The target was a DUF4174 domain-containing protein from Taibaiella, possibly just one domain of it. Its site combined helical surfaces with a short strand and neighboring loops.

Target sequence: MLNNEYSNLNKVLFNNSKLIENKNNIEKNISEGLLTFRTLVIISPFINETEESAQLEKILAACKLQSNDYNVSVLTNDWSYFRNAASIKEILLFGVSEKDLNLNILMPFNQVIRFDNRVWIKSSSIAEMMKSQEIKNNLWQNALKPHFLG

Starting minibinder, 92 residues: SVEVSEDMTVLEFIRALLRFLRRKAKRPLLVNSYAIWILEGGLSPEKLREKLAYVKEHRERFGPDPDVVEEAVEGAIRFAEILERREREAAQ

All structures here were computed, so every effect on binding is a prediction and not a measurement. Each candidate was made from the best design so far, the incumbent, and compared with it.

The first candidate changed L to F at position 39, and the modelled interface deteriorated. In the binder's second helix, leucine had rested against target I30 and L34. Phenylalanine kept both partners, and binder L18 also reached target L34, so the contacts alone did not explain the setback. Perhaps the rigid ring fitted this aliphatic patch less well.

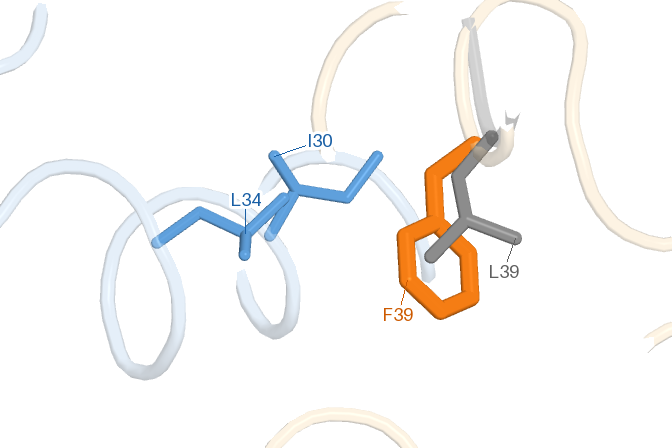
L to F at position 39 beside target I30 and L34, with the old binder laid onto the new pose (old side chain gray, new orange, target residues blue). Only one of the repeated predictions is pictured each time, with dashes for its possible hydrogen bonds; the description keeps to bonds found in a majority of the models.

Next came L to S at position 11, E to L at position 40 and E to R at position 87, together expected to hurt. Binder L11, in the first helix, had lain against target N29 and E32, while E40 grazed target N77 and Y81, and E87 grazed target K23. The candidate could not be placed reliably, and no single replacement could be blamed.

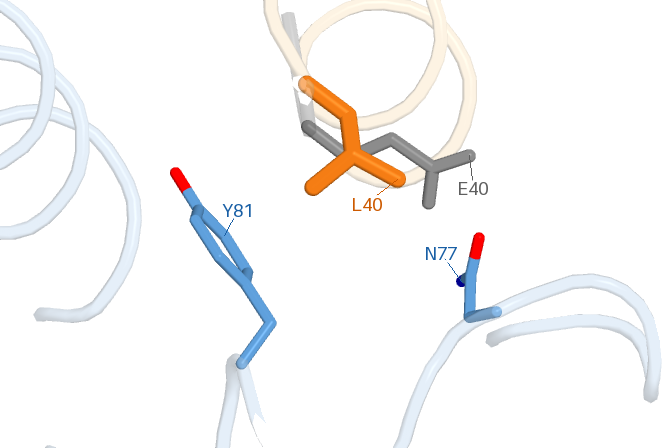
E to L at position 40, near target N77 and Y81.

With L to M at position 11, L to T at position 29 and L to V at position 39, the modelled interface deteriorated, and the pose became uncertain. Binder L29, in the second helix, had nestled among target S53, L56, E57, Y70 and V72. A smaller, polar threonine may have suited that partly hydrophobic pocket poorly, though its effect was not isolated.

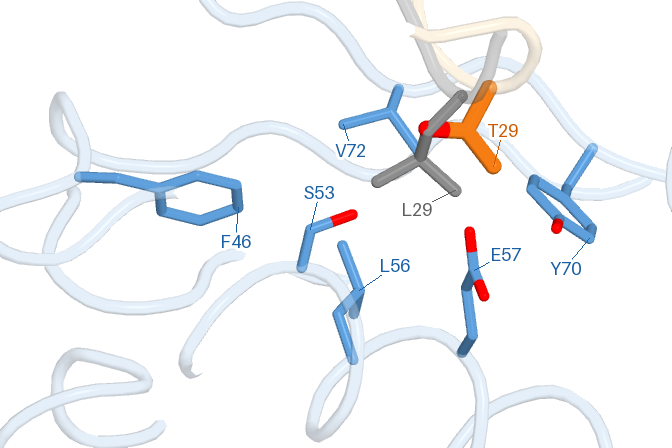
L to T at position 29, among target F46, S53, L56, E57, Y70 and V72.

Changing R to M at position 61 was expected to hurt. This loop arginine had only brushed target L75. Methionine found no stable partner, and binder L11 lost its contact with target E32, modest changes that left the cause unclear.

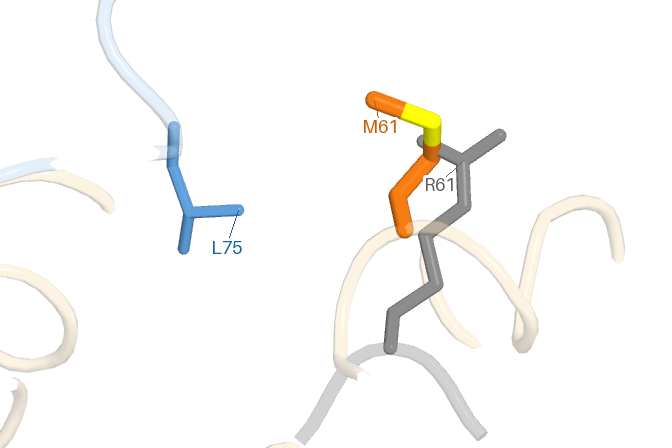
R to M at position 61, with target L75.

The combination of L to I at position 39, L to V at position 43 and R to V at position 61 made the modelled interface deteriorate sharply. Both binder leucines had covered target I30, and no dependable pose remained. Side chains that branch close to the backbone may have lacked leucine's reach, but the loop replacement could also have contributed.

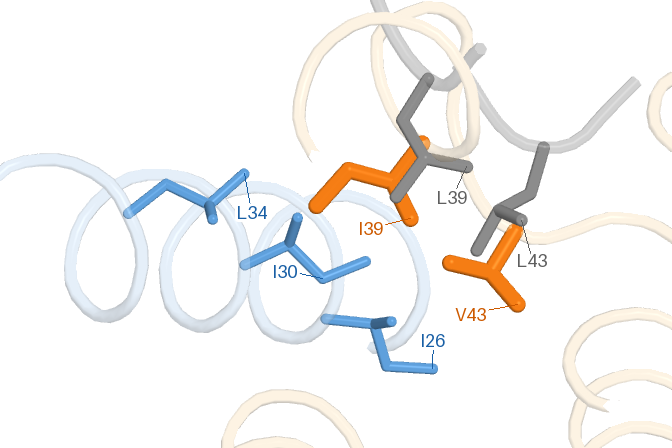
L to I at position 39 and L to V at position 43, with target I26, I30 and L34.

On its own, I to W at position 14 was expected to hurt badly. From the first helix, isoleucine had fitted against target I30, G33 and L34, where glycine's lack of a side chain allows a close approach. The candidate had no reliable placement, plausibly because tryptophan was too bulky for that space.

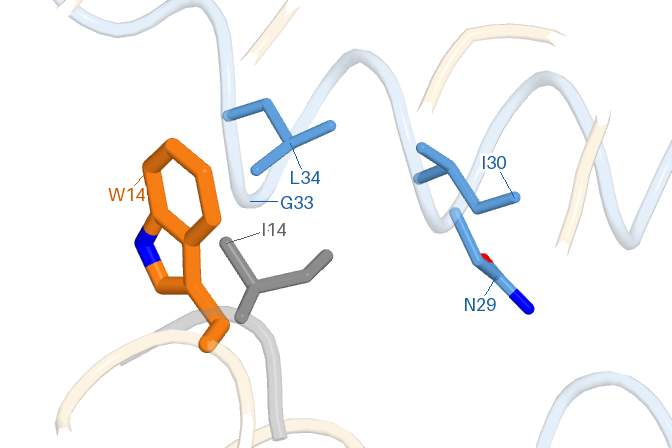
I to W at position 14, facing target N29, I30, G33 and L34.

After V to H at position 10, the modelled interface deteriorated. Valine, also in the first helix, had leaned on target I26 and N29. A larger, more polar ring may have been hard to accommodate there, although the resulting pose was too uncertain to tell.

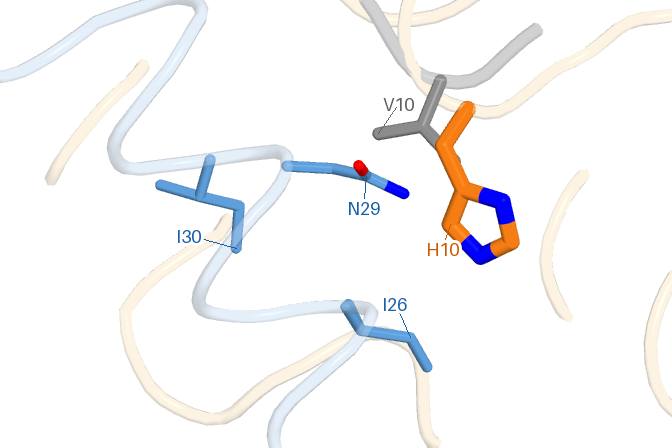
V to H at position 10, beside target I26, N29 and I30.

The replacement of A to I at position 90 left the modelled interface essentially unchanged. Alanine, late in the fourth helix, had no lasting target contact, and isoleucine merely skimmed target L19. It was not kept.

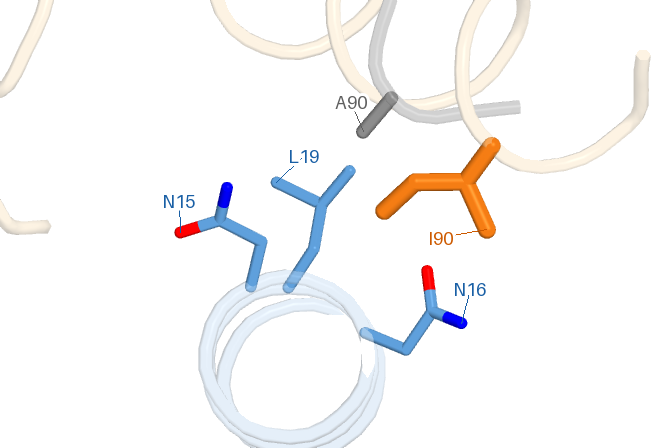
A to I at position 90, with target N15, N16 and L19.

Pairing I to K at position 14 with R to Y at position 61 was expected to hurt severely, and gave no trustworthy pose. Burying a charge against target I30, G33 and L34 was a likely cost, but the tyrosine's share could not be separated.

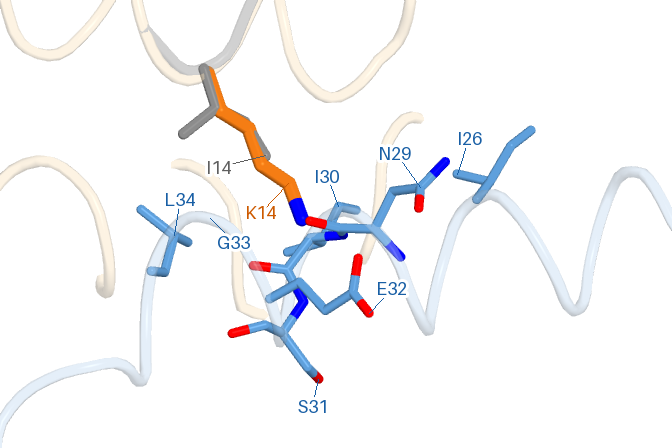
I to K at position 14, laid onto the earlier design's pose, with target residues including I30, G33 and L34.

With N to S at position 32, the modelled interface improved. Asparagine in the second helix had simply touched N71 on the target's strand, whereas serine kept that contact and added a hydrogen bond to it. The shorter side chain probably placed its hydroxyl at a more suitable distance. This candidate became the incumbent.

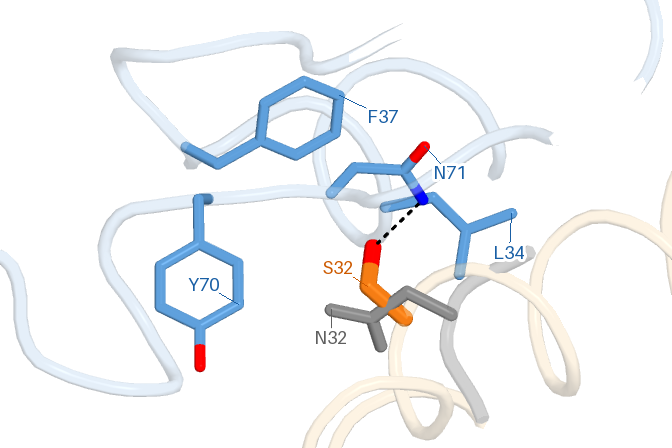
N to S at position 32, with target L34, F37, Y70 and N71.

Together, R to M at position 27, L to I at position 29 and G to A at position 63 were expected to help. In the binder's loop, M27 still lay against target E49 but gave up arginine's salt bridge. Binder I29 retained target L56, E57, Y70 and V72, and A63, like glycine, hardly touched target E49.

The pose also shifted: binder E40 settled against target Y81 and binder R61 hydrogen-bonded to the backbone of target L75, while binder S33 lost its hydrogen bond to target N71. Better overall seating may have outweighed the lost bonds. All three replacements were carried forward, with none individually credited.

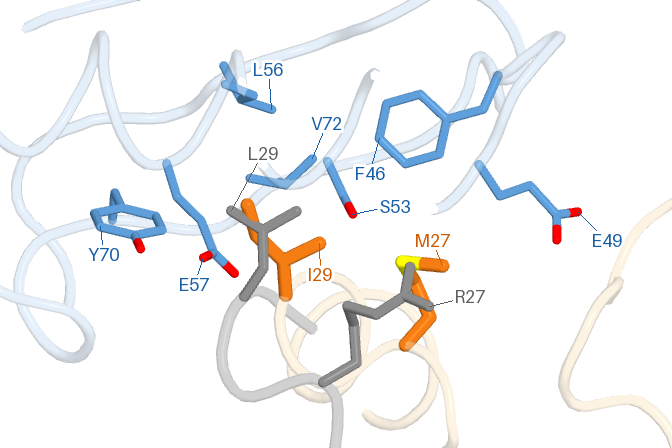
L to I at position 29 and R to M at position 27, with target residues including F46, E49, L56 and V72.

Changing V to I at position 73 made no appreciable difference to the modelled interface. Neither side chain engaged the target from the fourth helix, though the bond between binder R61 and target L75 disappeared. The incumbent stayed.

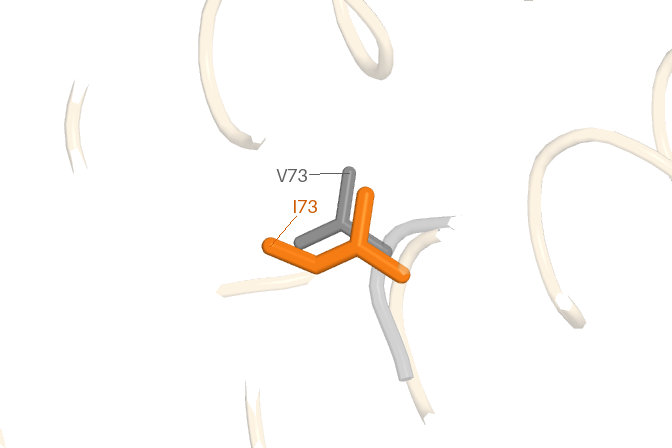
V to I at position 73, with no target residue close enough to draw.

When V to Q at position 10, E to G at position 40 and Q to L at position 92 were combined, the modelled interface deteriorated greatly. Glutamine hydrogen-bonded to the backbone of target I26 but lost valine's contact with target N29. Glycine scarcely reached target Y81, and position 92 remained uninvolved. Although binder S33 gained target S73, binder I14 lost target I30 and G33, and binder I36 lost target Y81. The new hydrogen bond apparently could not repay the lost packing.

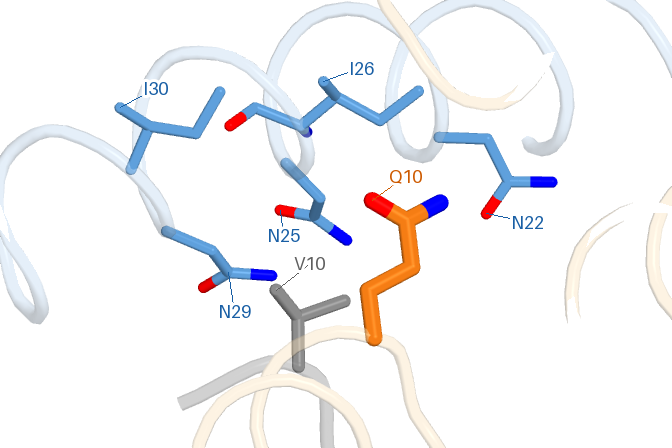
V to Q at position 10, near target N22, N25, I26, N29 and I30.

The replacement of L to P at position 11 was expected to be neutral. Proline touched target N29 just as leucine had in the incumbent, suggesting that a long side chain was unnecessary here. It was not adopted.

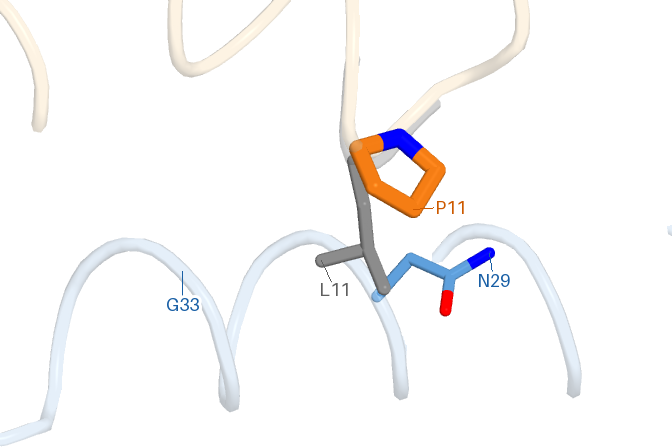
L to P at position 11, with target N29 and G33.

Following P to G at position 64 and E to R at position 81, the modelled interface improved. Loop position 64 only grazed target E49 before and after, and binder position 81, in the fourth helix, had no steady partner. Binder I29 lost target Y70, and binder R61 lost its bond to target L75, so the contacts did not explain the gain. Loop flexibility or surface charge may have mattered. Both replacements entered the incumbent.

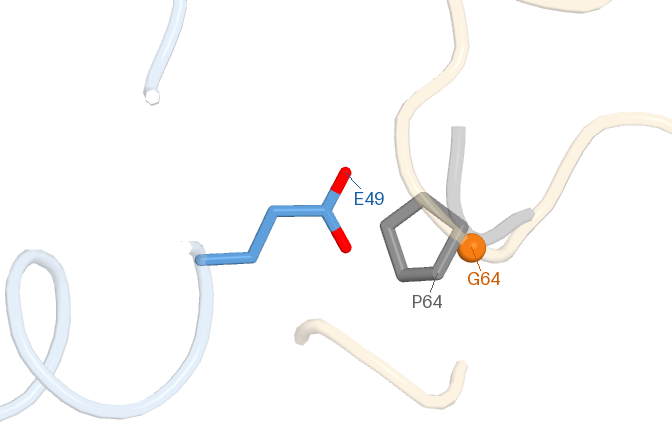
P to G at position 64, near target E49.

Changing L to K at position 39 was expected to hurt a great deal. Lysine still touched target L34, but binder V10 and L11 both lost target N29, and binder I14 lost target G33. A charge at this hydrophobic patch probably unsettled the neighboring first helix. Leucine was retained.

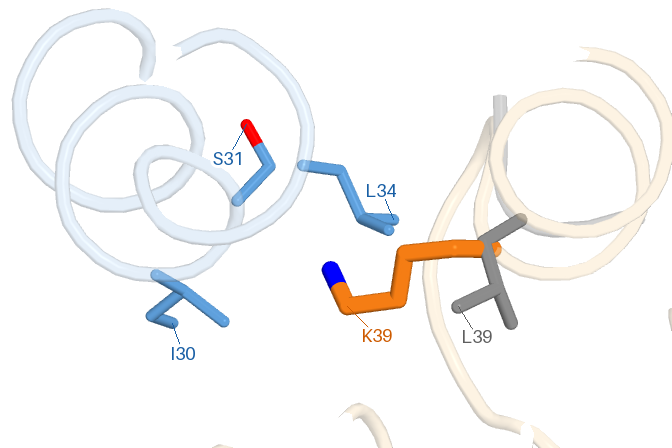
L to K at position 39, beside target I30, S31 and L34.

The best design overall therefore carried M27, I29, S32, A63, G64 and R81. Its interface was confidently modelled and predicted to be far better than the starting one.

Final sequence: SVEVSEDMTVLEFIRALLRFLRRKAKMPILVSSYAIWILEGGLSPEKLREKLAYVKEHRERFAGDPDVVEEAVEGAIRFARILERREREAAQ

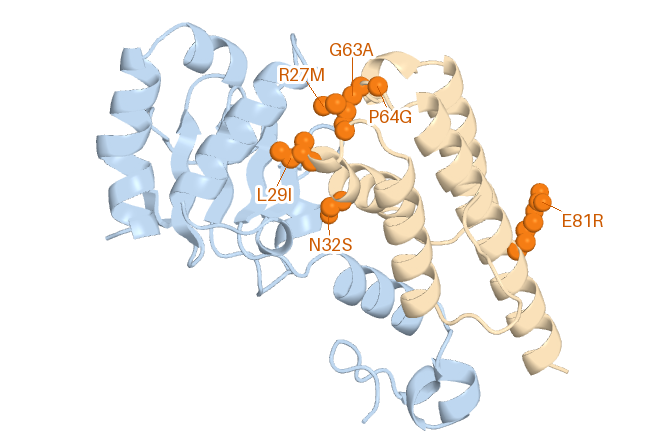
The final complex, with the target pale blue, the binder pale orange and side chains that differ from the start as orange spheres.

The predictions favored aliphatic side chains against the target helix bearing I26, I30, G33 and L34, with valine at binder position 10, isoleucine at 14 and leucines at 39 and 43. Along the target's strand, they favored a small hydrogen-bonding residue, binder S32, opposite target N71, while binder S33 bonded to the backbone of target V72 and V74. Hydrophobic contacts surrounded these bonds: binder M27 and L30 met target F46, binder I29 met target L56 and V72, binder I36 met target L34, F37, Y81 and F82, and binder Y34, W37 and F62 gathered around target L75. Binder E40 also bonded to target T76 and lay against Y81. None of these surrounding positions was varied alone, so their preferences were less certain.

The predictions argued against bulky rings at binder positions 10, 14 and 39, methionine in place of R61, and lysine at 39 and probably 14. Preserving close hydrophobic packing appeared to matter more than keeping the salt bridge to target E49.